Fitting an antibody to a helical site on a BetI-type repressor domain

A surface that mixes charged and greasy side chains poses a chemical problem. Its carboxylates and arginines are costly to bury without polar partners, while its hydrocarbon patches reward a close fit that excludes water. The target here, a BetI-type transcriptional repressor C-terminal domain-containing protein from Actinomycetes, presents such a surface on its helices, and the binder is an antibody Fv. All structures and binding outcomes below come from computational prediction rather than experiment.

Target sequence: MRGLTGRRAVDALQSLLEELLPIDEERRVETIVLLEFIVAARTKPVFRPVTEQMAGDMRQVVTDALRGLAVLEPREQTALLTAIIEGLSLDAVTPNGSLGVERLRRTLRAHIRSLLV

Starting antibody: VH: DVQLQESGPSLVKPSQTLSLTCSVTGDTKGSSRLSWIRKFPGNRLEYMGFVRILGSKYYNPSLKSRISITRDTSKNQYYLDLNSVTTEDTATYYCANKNFDYWGQGTLVTVSA VL: DIVLTQSPATLSVTPGNSVSLSCRASQSVFIFLHWYQQKSHESPRLLIKYASIPVSGIPSRFSGSGSGTDFTLSINSVETEDFGMYFCQQVLGRSRTFGGGTKLEIK

Computed backbone of the complex, before any changes:
């Protein structure tokens, strides 16, 4: 919202957040591996550092994006947006998931627009 | 306290491969991403690309056919390979973490016959 | 491809005076712009992240402003330690391009 409105803000935020999504083959493989590490880290400490680094990266990206938007309740909105990104990623890489890349992008865009209204 | 340090040869002949290592030490093992940047004579900075901790990469299109950025998570080391160098690749090479708040000291690589 | 144009290329200033350095992007980068200082024989030092957020430990005389395509780094009451190169960098896209730099030198 600081000097940005409407379409430009949506486009910029979407571009930033797509780095965290499985929208190409390398990011898809990374997402699958990360999900495996997250599960393993529950019982095997050797996997915790990588999962913590990736989680910290996601939180930082989301926090900075929301700070640029000056949203109300940024802690709660960070948690919500993080959960949405995680859910979109899981659905996109799960064999029984329904999201291809284009639908994943549209779903993210719809949510971003709702934050700006 | 995070420290990054570049290492590798200071002189490379034209047509050879420039190979550098970035070693990461300290309490924070770096971010989820490690970037390579170079500074040419004349103070121009060029972003070369990154690798994320789980292997995804970005390469500057101007370098895409010649560049490789990789990592070894067990050693906290990151590698830059630049193939088929020319004298125009003479620069100081830096590594930096995801947030660009920690940089290595830089290593000057001269490409000369 | 996002091009960042910094102006002026060189800025001469007497210590104690204030200056402003400009960075213009060829297309909107929202707030995703960083500012760096680089002194001779040193690595770049991040000063301002996301257009306006100072990095912890940076002197309060440094401030950043702008969004979209036009960005400004302001230094109030320049000190002798501030002389050197200043760069902007866009961090919206994966390309992470840098501006050409402004040299701040003693008048």
């Amino acid at each position: 919202m600081r000097g940005l409105t409407g379409r430009r803000a949506v486009d910029a935020l979407q571009s930033l957040l797509e780095e965290l999504l499985p929208i190409d083959e390398e990011r898809r493989v990374e997402t699958i591996v990360l999900l495996e590490f997250i599960v393993a880290a529950r019982t095997k400490p050797v996997f915790r550092p990588v999962t913590e680094q990736m989680a910290g990266d996601m939180r930082q990206v989301v926090t900075d994006a929301l700070r640029g938007l000056a949203v109300l309740e940024p802690r709660e909105q960070t948690a919500l947006l993080t959960a949405i990104i995680e859910g979109l990623s899981l659905d996109a890489v799960t064999p029984n998931g329904s999201l291809g890349v284009e639908r994943l992008r549209r779903t993210l865009r719809a949510h971003i627009r709702s934050l700006l209204v | 306290d995070v420290q990054l340090q570049e290492s590798g040869p200071s002189l490379v002949k034209p047509s050879q491969t420039l190979s550098l290592t970035c070693s990461v030490t300290g309490d924070t093992k770096g971010s989820s991403r490690l970037s390579w940047i170079r500074k040419f004579p004349g103070n121009r900075l060029e972003y070369m690309g990154f690798v994320r901790i789980l292997g995804s990469k970005y390469y500057n299109p101007s370098l895409k056919s010649r560049i490789s950025i990789t990592r070894d998570t067990s050693k906290n080391q990151y590698y830059l390979d630049l193939n088929s160098v020319t004298t125009e690749d003479t620069a100081t090479y830096y590594c930096a973490n995801k947030n660009f708040d920690y940089w290595g000291q830089g290593t000057l690589v001269t490409v000369s016959a | 491809d996002i091009v960042l144009t910094q102006s002026p290329a060189t800025l001469s200033v007497t210590p104690g005076n204030s200056v402003s350095l400009s960075c213009r992007a060829s297309q909107s980068v929202f707030i995703f712009l960083h500012w760096y200082q680089q002194k001779s024989h040193e690595s770049p030092r991040l000063l301002i992240k996301y257009a306006s957020i100072p990095v912890s430990g940076i002197p309060s005389r440094f401030s950043g402003s702008g969004s979209g395509t036009d960005f400004t780094l302001s230094i109030n009451s320049v000190e002798t330690e501030d002389f050197g190169m200043y760069f902007c960098q866009q961090v919206l896209g994966r390309s992470r391009t840098f501006g050409g730099g402004t040299k701040l030198e003693i008048k």

Numbering runs sequentially along each chain and follows no antibody scheme. The prefixes H: and L: mark the heavy and light chains, and unprefixed residues belong to the target. Each round makes replacements in the reference, meaning the best design so far, and is judged against it.

Round 1 makes H:p.Arg52Leu/p.Gly55Arg in CDR-H2. H:Arg52 forms salt bridges with Glu19, Glu30 and Asp57, while H:Gly55 only grazes Glu30. The pair seems to diminish predicted affinity, and the reference stands. The model cannot place this variant reliably, so its contacts are unknown. Removing a positive charge from among carboxylates is a plausible cause, but the lost glycine could also matter.

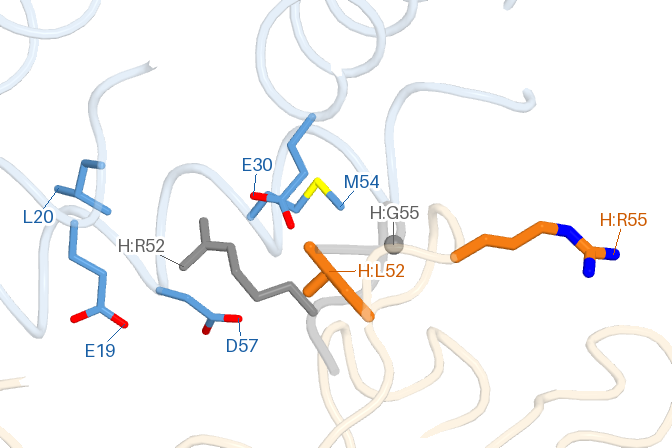
H:p.Arg52Leu/p.Gly55Arg near Glu19, Glu30 and Asp57, with old side chains gray, new ones orange and target residues blue. Here and below, any dashes link polar atoms that lie close in one sampled model; the text follows the consensus of the predictions, so the two can differ.

Round 2 makes H:p.Ser32Gln in CDR-H1, where the serine lies against Asp57 and hydrogen-bonds to it. The variant is predicted to bind worse and is set aside. No dependable binding geometry emerges. Glutamine can also donate hydrogen bonds, but it may be too long for a partner this close.

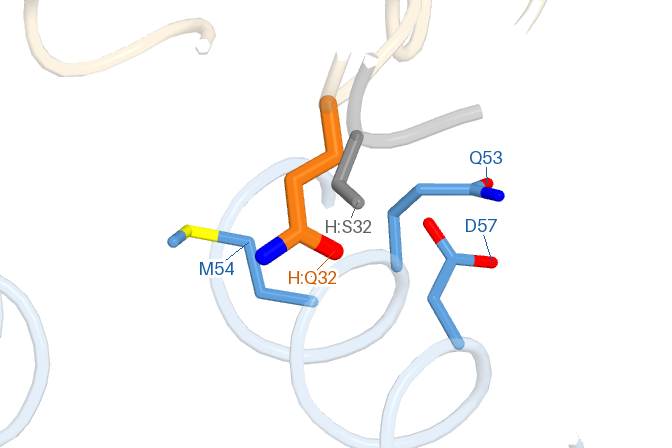
H:p.Ser32Gln beside Gln53, Met54 and Asp57.

Round 3 makes H:p.Arg52Lys, changing the arginine that pairs with Glu19, Glu30 and Asp57. Incorporating it is expected to reduce affinity, so the arginine stays. Again the complex is too uncertain to inspect. Since lysine keeps the charge, the starting design probably depends on the reach and broad hydrogen-bonding edge of the guanidinium group.

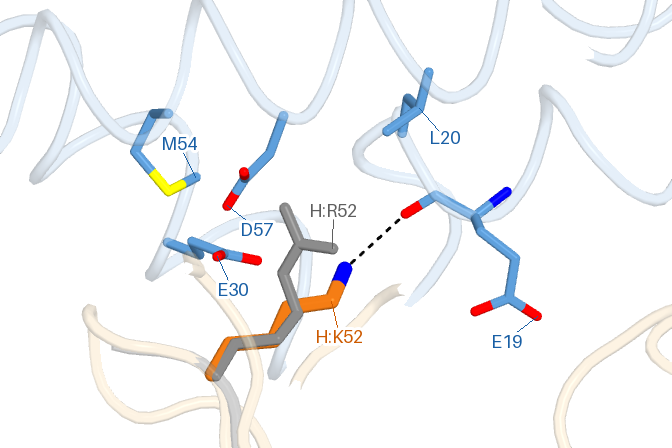
H:p.Arg52Lys among Glu19, Glu30 and Asp57.

Round 4 makes L:p.Ser28Asp/p.Phe32Trp in CDR-L1. L:Ser28 brushes Leu4 and Arg8, and L:Phe32 rests on Leu16. As modeled, the pair appears to enhance binding, and it becomes the reference. L:Asp28 forms a salt bridge with Arg8. L:Trp32 covers Ala12, Leu13, Leu16 and Ala65 and hydrogen-bonds to the backbone of Ala12, which suits an indole's large face and NH donor. Either replacement could be responsible. Elsewhere, L:Lys49 gains a salt bridge with Asp64, while H:Arg52 and H:Lys98 lose theirs with Asp57.

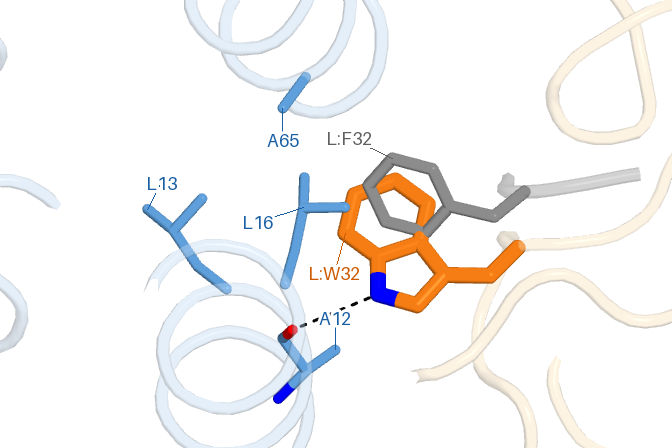
L:p.Phe32Trp with Ala12, Leu13, Leu16 and Ala65.

Round 5 makes H:p.Ser31Gly in CDR-H1, at a serine that just reaches Gln53. Once it is made, the predicted interaction is about as strong as before, and the reference is unchanged. Glycine merely skims Gln53 and Asp57, suggesting that the hydroxyl contributes little here.

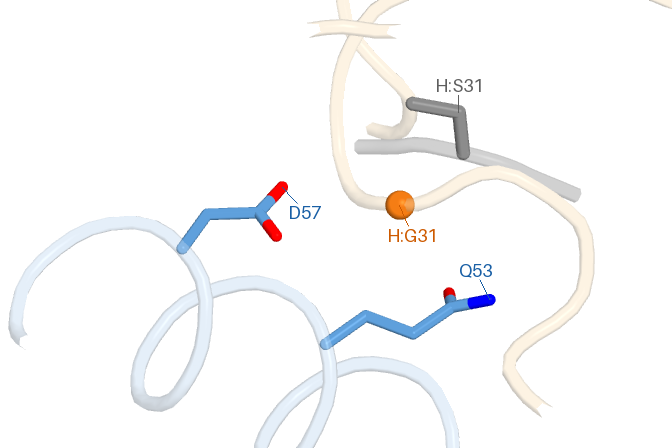
H:p.Ser31Gly near Gln53 and Asp57.

Round 6 makes H:p.Leu54Ile in CDR-H2. The leucine sits against Glu30, Val33, Leu34, Phe37 and Val50. This replacement is predicted to strengthen binding and is carried forward. Isoleucine contacts Val33, Phe37 and Met54, leaving the acidic Glu30 behind. The two isomers are similarly greasy, so branching nearer the backbone probably fits this patch better. The light chain also shifts, bringing L:Phe30 onto Asp11 and Ser15.

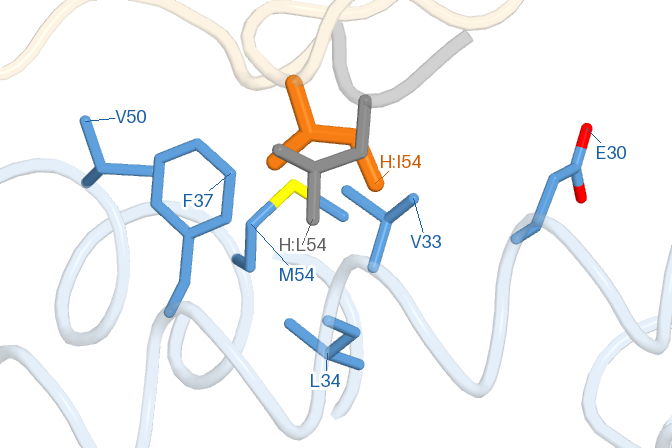
H:p.Leu54Ile with Glu30, Val33, Leu34, Phe37, Val50 and Met54.

Round 7 makes L:p.Ile53Gln in CDR-L2, where isoleucine lies across Asp64, Arg67 and Gly68. It seems to leave modeled affinity intact and is not kept. Glutamine hydrogen-bonds to the backbone of Asp64, which may simply offset the packing it gives up.

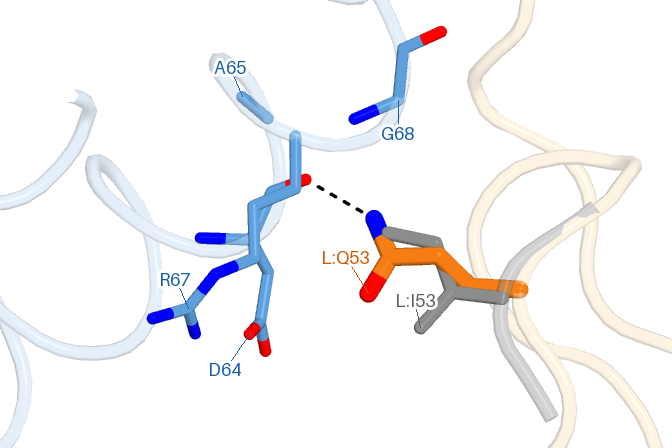
L:p.Ile53Gln beside Asp64, Arg67 and Gly68.

Round 8 makes L:p.Ile53Leu, replacing the same isoleucine over Asp64, Arg67 and Gly68. The variant is predicted to bind better and becomes the reference. Leucine rests on Asp64 and Arg67, and H:Asn99 gains a hydrogen bond to Gln60. Charged residues have methylene groups that a leucine can lean on, but the local contacts do not explain its advantage over isoleucine.

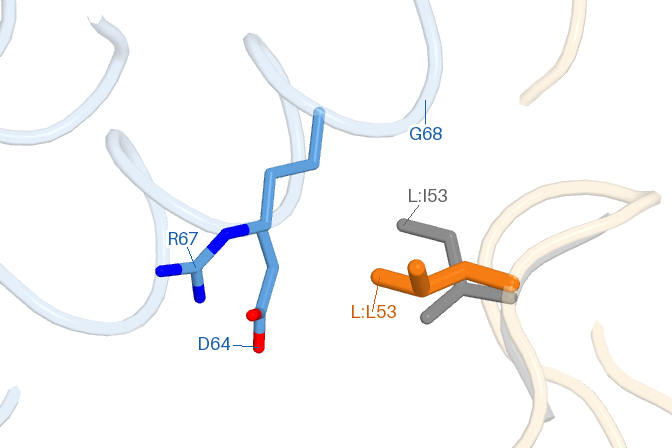
L:p.Ile53Leu beside Asp64, Arg67 and Gly68.

Round 9 combines H:p.Ser32Gly/L:p.Phe30Ile. H:Ser32 touches Met54 and grips Asp57 through side-chain and backbone hydrogen bonds, while L:Phe30 covers Asp11, Ala12 and Ser15. Incorporating both is expected to reduce affinity sharply, and they are dropped. H:Gly32 makes only glancing contact with Gln53 and Asp57, and L:Ile30 no longer reaches Ser15. Both lost hydrogen bonding and a smaller contact face could contribute, in unknown shares.

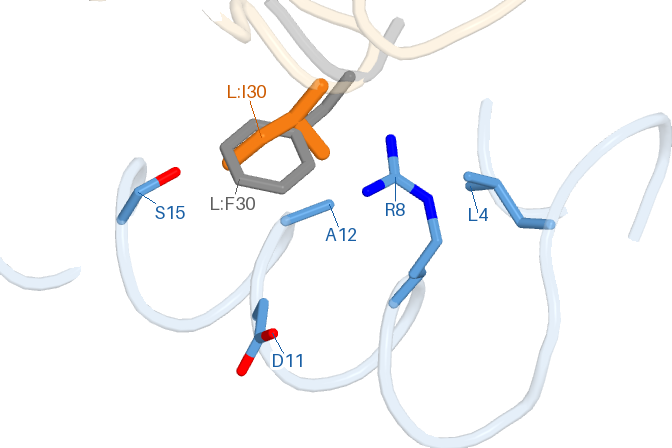
L:p.Phe30Ile near Asp11, Ala12 and Ser15.

Round 10 combines H:p.Thr28Phe/L:p.Tyr50Ile. H:Thr28, in CDR-H1, grazes Gln53, and L:Tyr50, in CDR-L2, lies on Asp64 and Ala65. In the model, binding appears essentially unaffected, so the reference holds. H:Phe28 stays peripheral, L:Ile50 retains contact with Asp64, and L:Lys49 settles against that aspartate too. Both positions may be tolerant, although opposing effects could cancel.

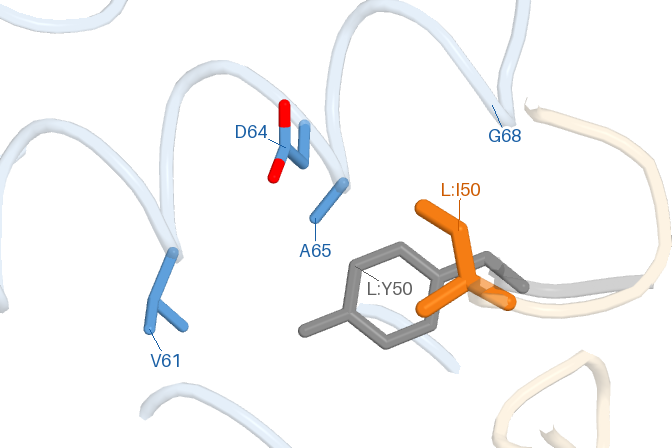
L:p.Tyr50Ile near Asp64 and Ala65.

Round 11 makes H:p.Ile53Leu/p.Ile54Leu in CDR-H2. H:Ile53 touches Val50 and Met54, and H:Ile54 touches Val33, Phe37 and Met54. With these in place, the predicted interaction is severely undermined, and both isoleucines stay. H:Leu53 keeps its neighbors and adds Gln53, but H:Leu54 moves off Phe37 and Met54 toward Glu30. Some light-chain contacts also vanish, and a salt bridge gained between H:Arg52 and Glu19 evidently does not compensate. This agrees with round 6, though the effect of H:Leu53 is not isolated.

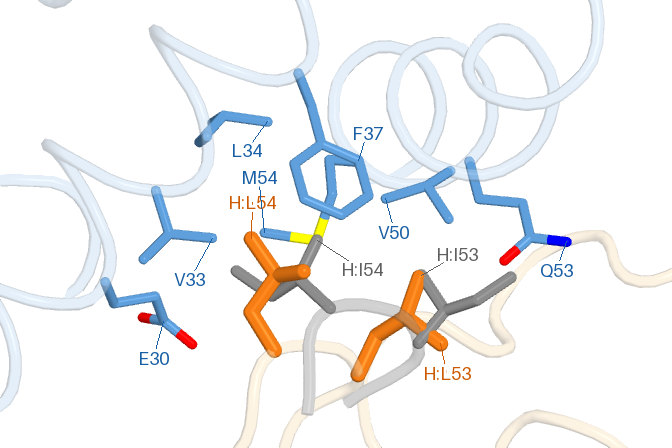
H:p.Ile53Leu/p.Ile54Leu with Glu30, Val33, Phe37, Val50 and Met54.

Round 12 makes H:p.Ser32Leu, at the serine that touches Met54 and hydrogen-bonds to Asp57. It is predicted to weaken binding greatly and is discarded. The model finds no trustworthy arrangement. Leucine adds bulk and offers the carboxylate no side-chain donor. Together with the glutamine and glycine variants, this suggests that the position needs both small size and a hydroxyl.

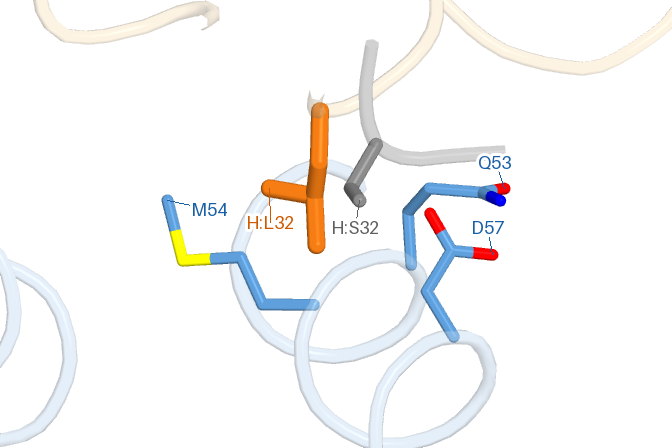
H:p.Ser32Leu beside Gln53, Met54 and Asp57.

Round 13 makes H:p.Ser56Thr/p.Lys98Ile. H:Ser56, in CDR-H2, hydrogen-bonds to Glu30, while H:Lys98, in CDR-H3, leans on Asp57 without its original salt bridge. The pair seems to enhance predicted affinity and becomes the reference. H:Thr56 gives up the hydrogen bond but contacts both Glu30 and Val33, and H:Ile98 spans Asp57 and Val61. H:Ile54 also reaches Leu34, and L:Trp32 reaches Leu69. Each replacement brings hydrocarbon to a target valine, a likely benefit, although neither can be credited alone.

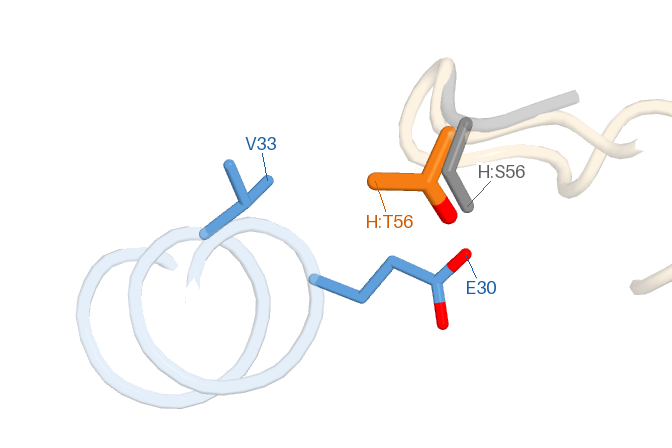
H:p.Ser56Thr with Glu30 and Val33.

Round 14 makes L:p.Arg96Lys in CDR-L3. This arginine pairs with Glu19 in the starting design but has no lasting target contact in the current reference. The variant is predicted to bind about equally and is not adopted. Lysine also stays clear of the target, which probably explains the indifference.

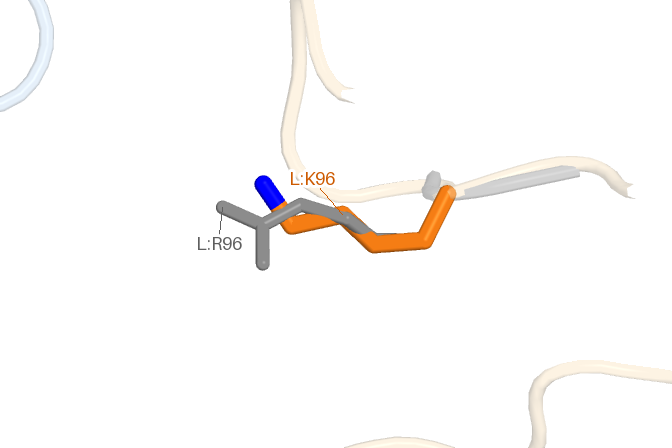
L:p.Arg96Lys, with no target residue close enough to be drawn.

Round 15 makes H:p.Lys57Gly/p.Tyr58His in CDR-H2. Both original residues brush Glu26, and the lysine also skims Glu30. Incorporating the pair is expected to reduce affinity substantially, so the reference stands. Neither new residue holds a contact. H:Arg52 gains a salt bridge with Glu26, but H:Ile53 leaves Val50, and H:Gly30 and H:Ser32 lose contacts with Asp57. The original residues may support the loop's shape, since their own faint contacts hardly explain so large a change.

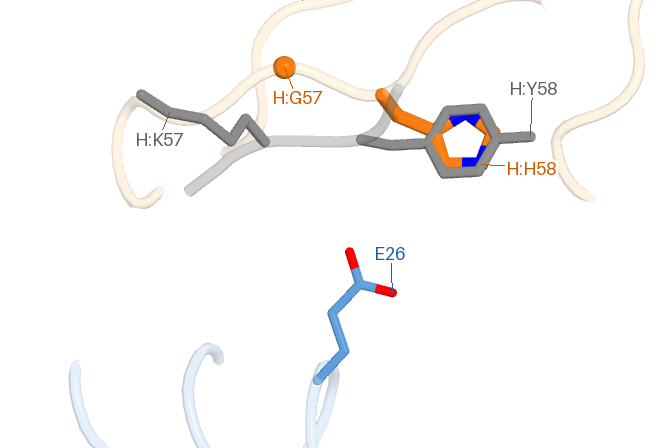
H:p.Lys57Gly/p.Tyr58His near Glu26.

The best design overall is the reference from round 13, carrying H:p.Leu54Ile/p.Ser56Thr/p.Lys98Ile and L:p.Ser28Asp/p.Phe32Trp/p.Ile53Leu. It is predicted to bind far better than the starting antibody, with a confidently modeled interface.

Final antibody: VH: DVQLQESGPSLVKPSQTLSLTCSVTGDTKGSSRLSWIRKFPGNRLEYMGFVRIIGTKYYNPSLKSRISITRDTSKNQYYLDLNSVTTEDTATYYCANINFDYWGQGTLVTVSA VL: DIVLTQSPATLSVTPGNSVSLSCRASQDVFIWLHWYQQKSHESPRLLIKYASLPVSGIPSRFSGSGSGTDFTLSINSVETEDFGMYFCQQVLGRSRTFGGGTKLEIK

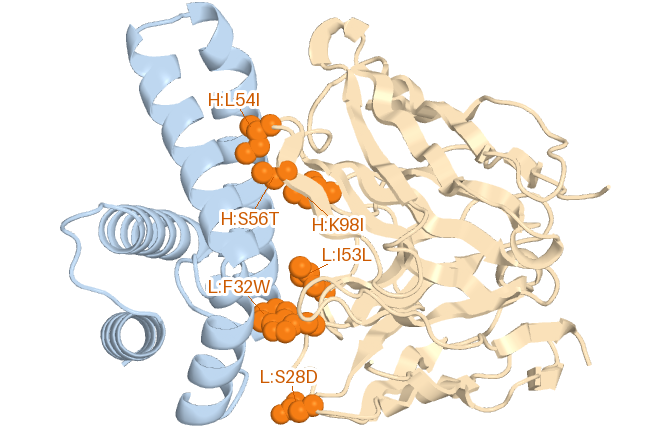
The whole final complex, with the target pale blue, the antibody pale orange and side chains that differ from the start as orange spheres.

For this target, the predictions favor well-shaped hydrophobic side chains on two patches. One, formed by Val33, Leu34, Phe37, Val50 and Met54, takes H:Ile53 and H:Ile54, with H:Thr56 at its edge and H:Ile98 nearby on Val61. The other, around Ala12, Leu16, Ala65 and Leu69, takes L:Trp32, which also hydrogen-bonds to Ala12 and Ser15, flanked by L:Phe30 and L:Ile31. Leucine is the preferred residue tried at L:53, over Asp64 and Arg67.

Among polar contacts, the predictions favor a small hydroxyl at H:32 facing Asp57. Positive charges meet the other acids, with L:Lys49 at Asp64 and L:Arg94 at Glu19, Glu26 and Glu30, though neither is tested by replacement. H:Arg52 matters in the starting design, but neither its salt bridges nor that of L:Asp28 appear in the final interface. The models argue against larger side chains at H:32, leucine at H:54, and replacing H:Lys57 and H:Tyr58 together with glycine and histidine, however lightly those residues touch the target.